A binder for this site on MraZ, a transcriptional regulator from Clostridium beijerinckii, faces a mixed surface of aromatic, aliphatic and charged side chains. The chemical problem is to cover the oily parts without burying any charge that lacks a partner.

The target sequence is: MFIGEYQHALDPKNRIIVPAKLRDGLGNKFVITKGLDGCLYAYPLDEWRILEDKLKTLPLTNKDARSFVRFFFSGACEVELDKQGRGLIPQNLKEYAGIEKDIVSIGVLSRVEIWSKEKWSEYNESNIDFDSIAEKMNDLGI

The starting design, a helical minibinder of 66 residues, is: SPREAVLDVIADNAGVLWRIFKASQKNGVSPGVLRKFHTYADEMAAEGYTSEEVREVMERFLRKIQ

Folding the sequences together gives this model.
Amino acid sequence: MFIGEYQHALDPKNRIIVPAKLRDGLGNKFVITKGLDGCLYAYPLDEWRILEDKLKTLPLTNKDARSFVRFFFSGACEVELDKQGRGLIPQNLKEYAGIEKDIVSIGVLSRVEIWSKEKWSEYNESNIDFDSIAEKMNDLGI
Amino acid sequence: SPREAVLDVIADNAGVLWRIFKASQKNGVSPGVLRKFHTYADEMAAEGYTSEEVREVMERFLRKIQ
């Protein structure tokens, strides 16, 4: 289980130094892909394989499910950490997430999220609307 | 396990997750709202709600952001 918020930066070679508290859970080899929120998602390799197997067994008659699978897997890349815990983030994933240098890594239960620091700051300033939305969803009896 | 339950809900609801993603980009839903919603859905799955129960919440969220 991943928890915590870690402010850091990419090095000049576009490598992330994975925070020690997240590294134990991610392992030395993990998958990053495009997040549905405009960030990157990182999964431990064993959790990625479980998700991959579940998605492979879906009946893909649903066009939206096929689009999700195409988006999620076509963006996916295995990352292997060096002895210093550094891993290369591919340029296409940097561009997708709007990452230049400054980043925030977030532990979120089953995954790590990697955000540009600028987008993360905007998120924290603009999250009032969700609390209203969540209250309305609770009113629907779920 | 709670983490496997989250993965089950993602897999079972891939279609509606895609629709939420597309609607959020079209209508300018902030990343913060999206992240809080996804966290809420993941927590439901981890607490033992079924994929169907989580999908109901996803579809209600989709209607609100469309």
């Amino acid at each position: 289980m991943f928890i915590g918020e870690y402010q850091h930066a990419l090095d000049p070679k576009n490598r992330i130094i994975v925070p020690a508290k997240l590294r134990d859970g991610l392992g030395n080899k993990f998958v990053i892909t495009k997040g549905l929120d405009g960030c990157l998602y990182a999964y431990p390799l064993d959790e990625w394989r479980i998700l991959e197997d579940k998605l492979k067994t879906l009946p893909l008659t649903n066009k939206d499910a096929r689009s999700f699978v195409r988006f999620f897997f076509s963006g996916a890349c295995e990352v292997e950490l060096d002895k210093q815990g550094r891993g290369l983030i591919p340029q296409n994933l940097k561009e997708y997430a709007g990452i230049e240098k400054d980043i925030v890594s977030i532990g979120v239960l089953s995954r790590v999220e990697i955000w540009s620091k600028e987008k993360w700051s905007e998120y924290n300033e603009s999250n009032i609307d969700f609390d209203s939305i969540a209250e309305k969803m609770n009113d629907l009896g779920i | 396990s709670p983490r496997e339950a989250v993965l089950d809900v993602i897999a079972d609801n891939a279609g509606v997750l895609w629709r939420i993603f597309k609607a959020s980009q079209k209508n300018g839903v902030s990343p913060g709202v999206l992240r809080k919603f996804h966290t809420y859905a993941d927590e439901m799955a981890a607490e033992g709600y079924t994929s169907e129960e989580v999908r109901e919440v996803m579809e209600r969220f989709l209607r609100k952001i469309q």

All structures and outcomes here are computed, and none has been confirmed by experiment. Each mutant is made from the working design, meaning the best binder so far.

Suppose the binder receives arginine 3 to proline, leucine 17 to phenylalanine, tryptophan 18 to glycine and phenylalanine 37 to leucine. What happens to binding?

Result: It is predicted to weaken greatly, with no reliable placement on the target. Binder Trp18 had covered target Phe68 and Phe71, and binder Arg3 had paired with target Glu47. Both side chains disappear, and glycine and proline can destabilize helices, but no single cause is isolated.

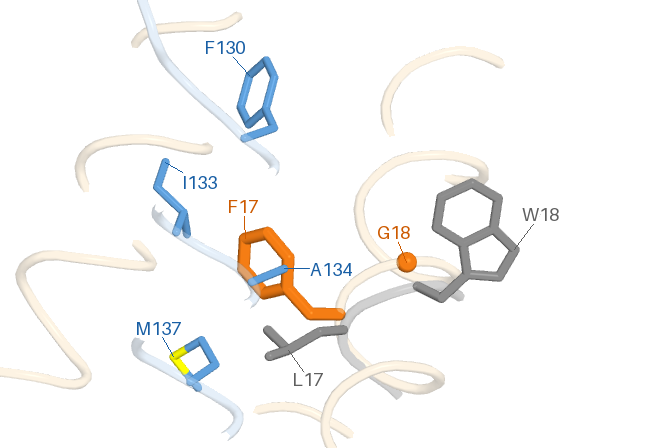
Leucine 17 to phenylalanine and tryptophan 18 to glycine near target Phe130 and Met137, with the old binder overlaid on the new pose (old side chains gray, new orange, target blue). Throughout, dashed lines are the polar contacts of just the one model drawn; the text counts only contacts that most of the models share.

How do arginine 3 to proline, tryptophan 18 to glycine, glycine 32 to alanine and lysine 36 to arginine alter the interaction?

Result: The predicted interaction is greatly diminished, and the pose is again uncertain. The proline and glycine shared with the previous mutant are plausible culprits, though neither is tested alone.

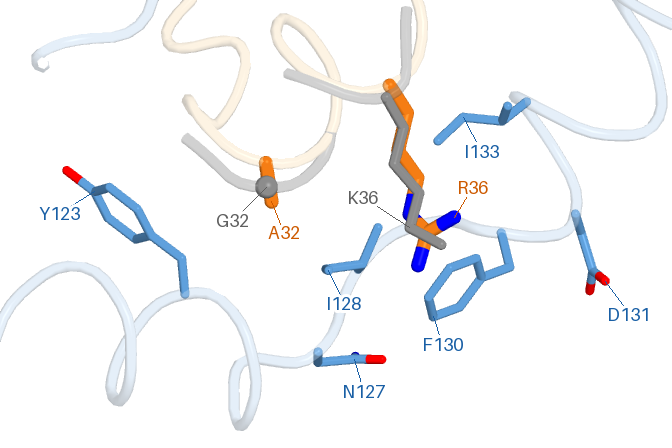
Lysine 36 to arginine and glycine 32 to alanine, with target Tyr123 and Phe130.

Does a mutant with aspartate 8 to tryptophan, glycine 15 to arginine, leucine 34 to arginine and tyrosine 40 to phenylalanine bind less well?

Result: Yes, far less well in the prediction. Binder Asp8 had formed a salt bridge with target Lys54, which tryptophan cannot do. Without a dependable pose, the blame cannot be apportioned.

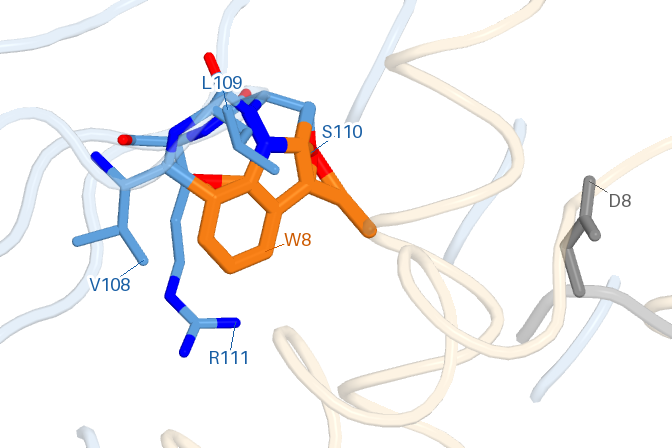
Aspartate 8 to tryptophan near target Val108 to Arg111, with the old binder overlaid on the new pose.

Is valine 33 to arginine with phenylalanine 61 to glutamate an upgrade?

Result: No, it is a large predicted downgrade. Binder Glu61 gains a salt bridge to target Lys136, but the first helix loses contacts with target Leu55 and Ala65, and binder Arg33 finds no stable partner. Binder Phe61 hardly reached the target, so it may instead support the binder's own fold.

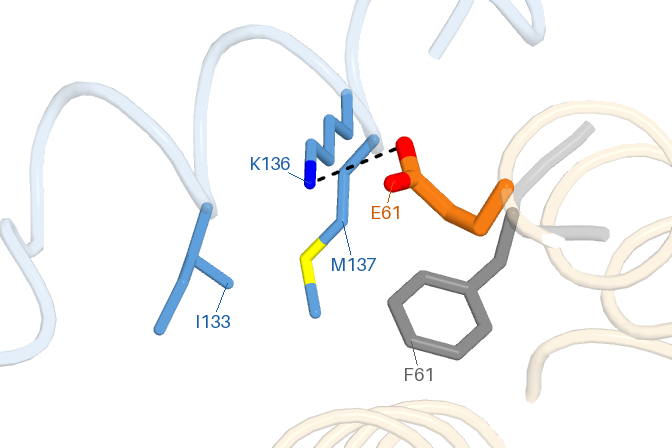
Phenylalanine 61 to glutamate, with target Ile133, Lys136 and Met137.

Suppose aspartate 42 to glutamate is introduced. What happens to binding?

Result: It is predicted to improve slightly, and this mutant becomes the working design. Both acids form a salt bridge with target Arg111, but glutamate's extra methylene may let the second helix sit more comfortably. Nearby, binder His38 gains a hydrogen bond to target Asp37, although packing against target Tyr123 is lost.

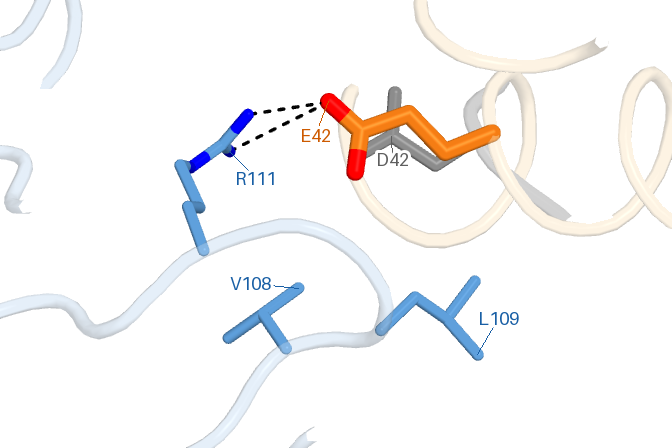
Aspartate 42 to glutamate, with target Val108, Leu109 and Arg111.

How does leucine 7 to phenylalanine alter the interaction?

Result: The predicted interaction is enhanced, and the mutation is kept. On the binder's first helix, leucine touched target Glu47, Ile50 and Lys54. Phenylalanine retains these and also reaches target Tyr43, Leu51 and Ser110. The larger ring probably fills this partly hydrophobic pocket more completely.

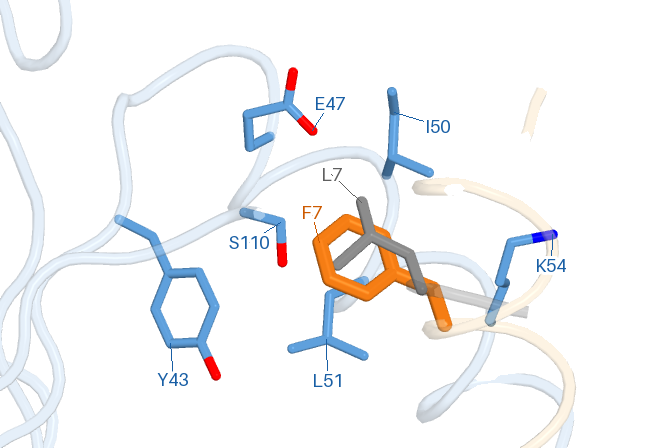
Leucine 7 to phenylalanine, with target Tyr43, Ile50 and Leu51.

Does the arginine 35 to serine mutant bind less well than the working design?

Result: Yes, it is expected to bind far less well. From the second helix, binder Arg35 formed a salt bridge with target Glu113 and lay against target Trp115, Trp120 and Tyr123. Serine hydrogen bonds to that glutamate, but apparently cannot replace arginine's charge and reach.

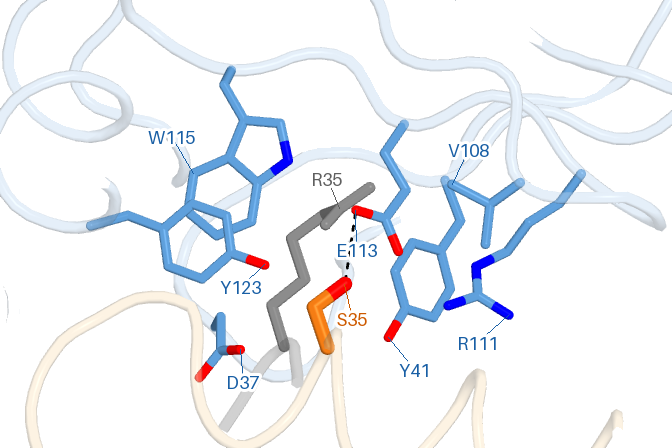
Arginine 35 to serine, with target Glu113, Trp115 and Tyr123.

Is arginine 35 to asparagine with tyrosine 40 to alanine an upgrade?

Result: No, it is a large computed downgrade, and the binder shifts. Binder Asn35 hydrogen bonds to target Tyr41 and the Leu36 backbone, but the salt bridge is gone. Binder Ala40 touches target Ile133 in place of Phe130, Ala134 and Asn138. The new contacts seem not to repay the losses.

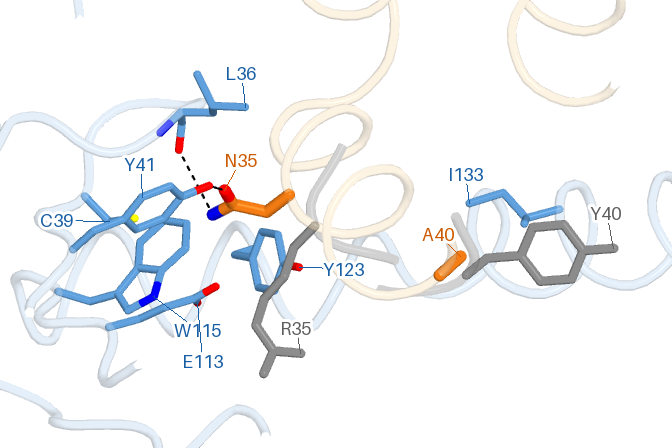
Arginine 35 to asparagine and tyrosine 40 to alanine, with target Tyr41, Trp115 and Ile133.

Suppose alanine 14 to valine, arginine 35 to tryptophan, lysine 36 to phenylalanine and histidine 38 to arginine arrive together. What happens to binding?

Result: It is predicted to weaken sharply, leaving no trustworthy pose. Target Glu113 again loses its arginine partner, and valine may crowd the spot where binder Ala14 met target Ala65 and Phe68. These effects cannot be separated.

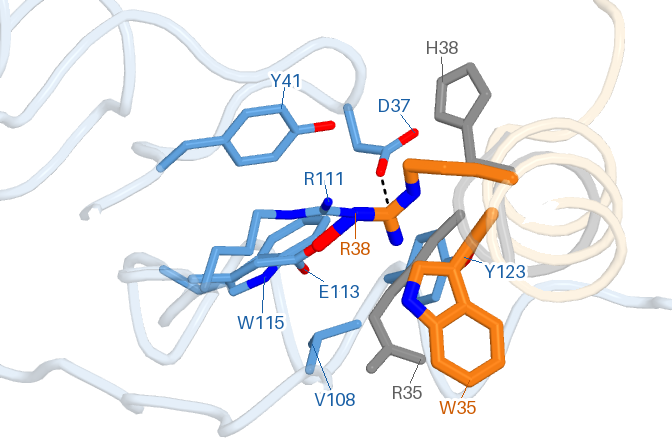
Arginine 35 to tryptophan and histidine 38 to arginine, with target Asp37, Glu113 and Trp115.

How does tyrosine 40 to phenylalanine alone alter the interaction?

Result: The modelled interaction is greatly diminished, and the placement becomes uncertain. Binder Tyr40 rested on target Phe130 and Ala134 and hydrogen bonded to target Asn138. Only the hydroxyl is removed, suggesting that this bond matters in the present working design.

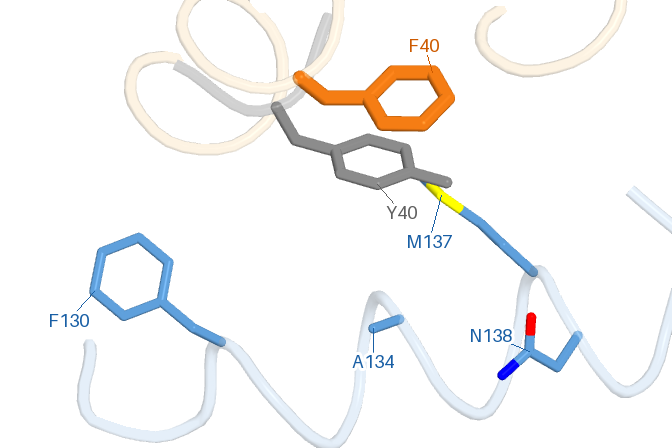
Tyrosine 40 to phenylalanine, with target Phe130, Ala134 and Asn138.

Does a mutant with aspartate 8 to tryptophan, glycine 15 to arginine, tryptophan 18 to glutamate and valine 57 to histidine bind less well?

Result: Yes, predicted binding is far poorer, with no clear pose. Among several possible causes, glutamate at binder position 18 would put a negative charge beside target Asp64 and leave target Phe68 and Phe71 without their aromatic cover.

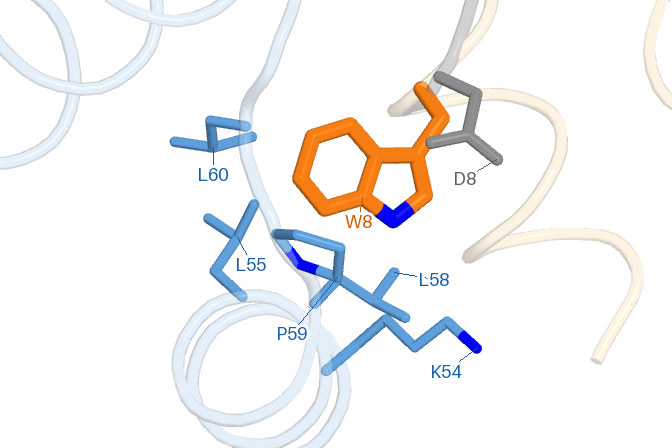
Aspartate 8 to tryptophan near target Lys54, Leu55 and Leu58, with the old binder overlaid on the new pose.

Is arginine 3 to threonine an upgrade?

Result: No, it is a predicted sideways move and is not adopted. Threonine still touches target Ser110 but gives up the salt bridge to target Glu47. That pairing, near the binder's end, may be too exposed to water to contribute much.

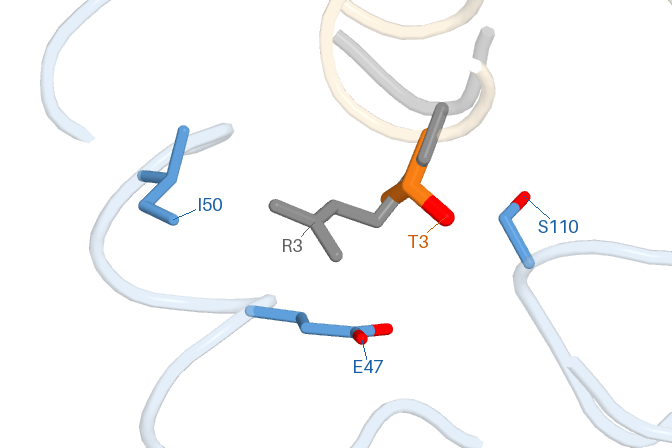
Arginine 3 to threonine, with target Glu47 and Ser110.

Suppose arginine 19 to asparagine is introduced. What happens to binding?

Result: Little change is predicted, and the working design stands. Both side chains lie against target Asp64, and asparagine adds a hydrogen bond, which perhaps just offsets the loss of a favorable positive charge.

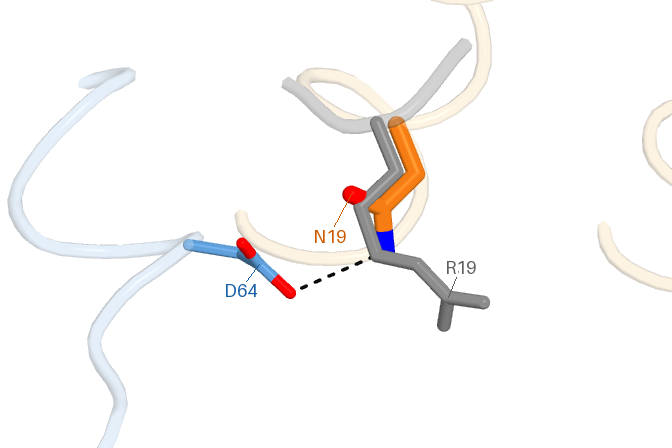
Arginine 19 to asparagine, with target Asp64.

How does leucine 34 to isoleucine alter the interaction?

Result: It leaves the computed interaction essentially unaltered, so leucine stays. Both isomers touch target Asp37, suggesting that this contact is indifferent to where the side chain branches.

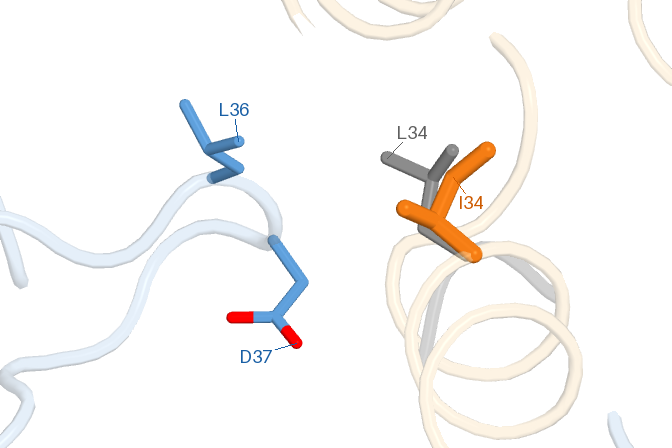
Leucine 34 to isoleucine, with target Leu36 and Asp37.

Does the valine 57 to glutamine mutant bind less well?

Result: Yes, far less well by prediction, and no convincing pose emerges. Valine, on the binder's third helix, touched target Met137. A longer, polar side chain may suit that oily contact poorly or disturb the binder's own packing.

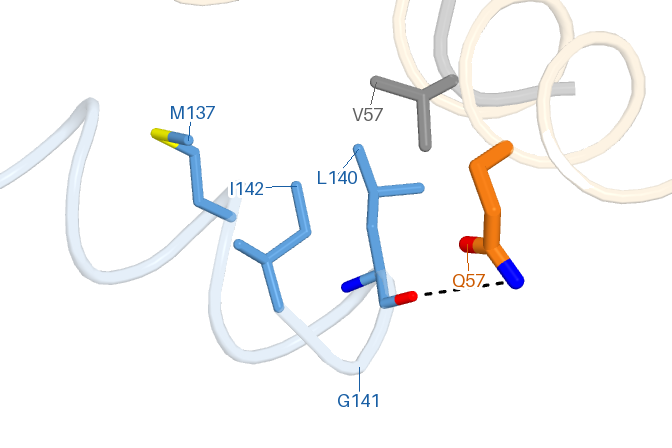
Valine 57 to glutamine, with target Met137, Leu140 and Ile142.

Is the combination of glycine 15 to alanine, histidine 38 to leucine, threonine 39 to valine and tyrosine 40 to phenylalanine an upgrade?

Result: Yes, it is a slight predicted upgrade, and all four are carried forward. Binder Ala15 settles against target Asp64 and Ala65, which glycine only grazed, and binder Val39 reaches target Val108. Binder Leu38 still touches target Asp37, without histidine's hydrogen bond, while binder Phe40 only brushes the target. Since that phenylalanine was damaging alone, its companions appear to compensate, perhaps through added nonpolar packing, though none can be singled out.

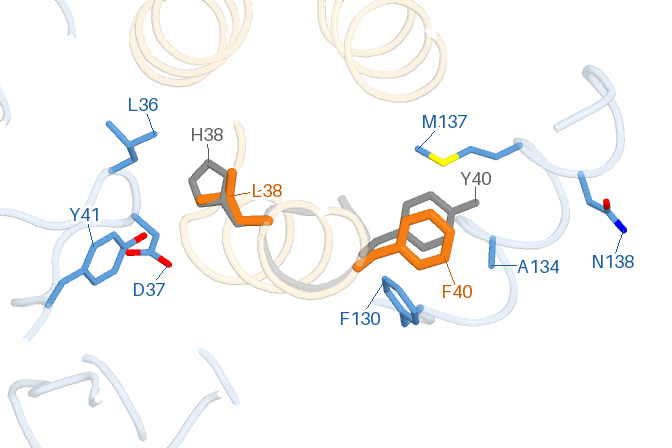
Tyrosine 40 to phenylalanine and histidine 38 to leucine, with target Asp37, Phe130 and Met137.

Suppose arginine 3 to aspartate and valine 33 to lysine are introduced. What happens to binding?

Result: Hardly any change is expected, and neither is kept. Binder Asp3 sits near the like charge of target Glu47, while binder Lys33 touches target Ile128 as valine did. Tolerating this charge reversal again suggests that the salt bridge from position 3 matters little.

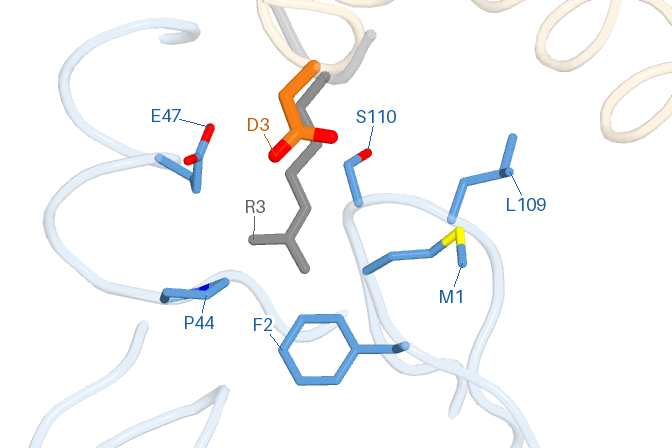
Arginine 3 to aspartate, with target Phe2, Glu47 and Ser110.

How do arginine 3 to threonine and lysine 36 to arginine alter the interaction?

Result: The predicted interaction is slightly enhanced, and both are kept. Binder Thr3 touches target Glu47 and Ser110 without a salt bridge. Binder Arg36 retains lysine's contact with target Phe130 and adds target Ile128. Threonine alone was neutral in an earlier working design, which hints that arginine's broader packing helps but does not establish it.

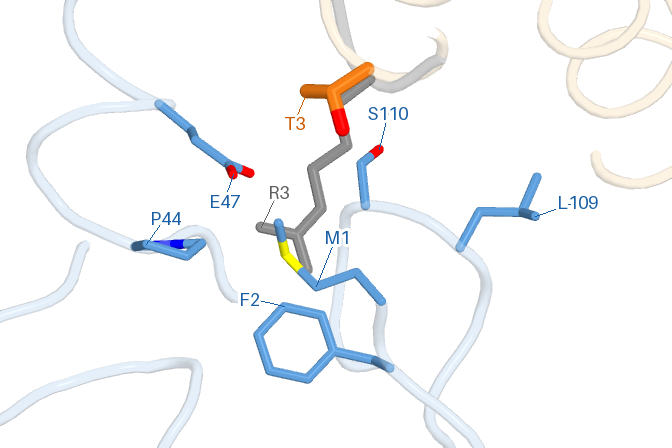
Arginine 3 to threonine, with target Phe2, Glu47 and Ser110.

Does a mutant with phenylalanine 7 to histidine, alanine 15 to asparagine, tryptophan 18 to asparagine and proline 31 to asparagine bind less well?

Result: Yes, it is modelled to bind far less well, in a different pose. Binder His7 and Asn15 make no lasting contact, and binder Asn18 lies by target Met137 and Ile142 instead of Phe68 and Phe71. Making the first helix's contact face polar probably removes what held it in place.

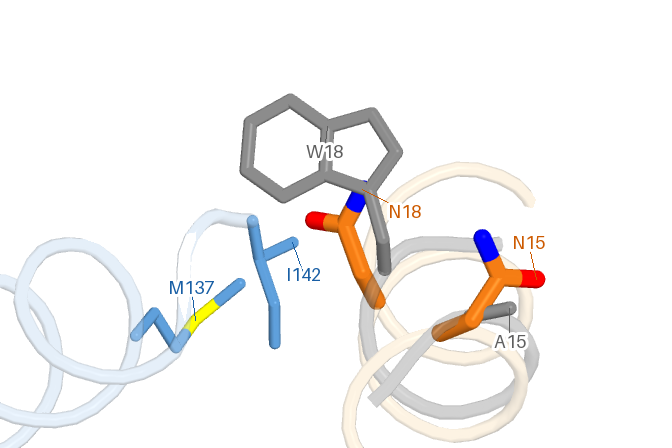
Tryptophan 18 to asparagine and alanine 15 to asparagine, with target Met137 and Ile142 and the old binder overlaid on the new pose.

The best design overall is: SPTEAVFDVIADNAAVLWRIFKASQKNGVSPGVLRRFLVFAEEMAAEGYTSEEVREVMERFLRKIQ

It differs from the start by carrying Thr3, Phe7, Ala15, Arg36, Leu38, Val39, Phe40 and Glu42. Its predicted binding is far better, and its interface is confidently modelled.

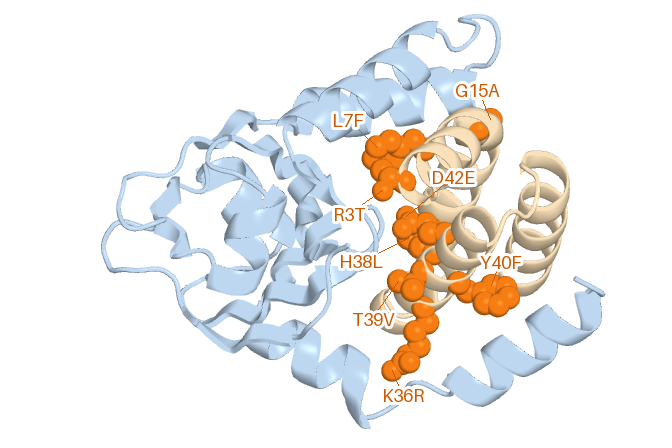
The final complex, with the target pale blue, the binder pale orange and side chains that differ from the start as orange spheres.

What does this target want from a binder?

On the binder's first helix, the predictions favor aromatic rings with small residues between them. Phe7 fills the pocket by target Tyr43, Ile50 and Leu51, while binder Ala14 and Ala15 fit against target Ala65. Binder Trp18 covers target Phe68 and Phe71, and every mutant lacking it fares badly, though always with other mutations present.

On the second helix, they favor long, charged side chains with matching partners: binder Arg35 against target Glu113 and its neighboring tryptophans, and binder Glu42 against target Arg111. Nonpolar packing completes the interface, with binder Val39 on target Val108 and, from the third helix, binder Val57 on target Leu140 and Ile142. Binder positions 3, 19 and 34 allow some variation.

The predictions disfavor shortening binder Arg35 or placing polar side chains at the hydrophobic contacts. Removing the hydroxyl of binder Tyr40 is also disfavored alone, and is tolerated here only alongside Ala15, Leu38 and Val39.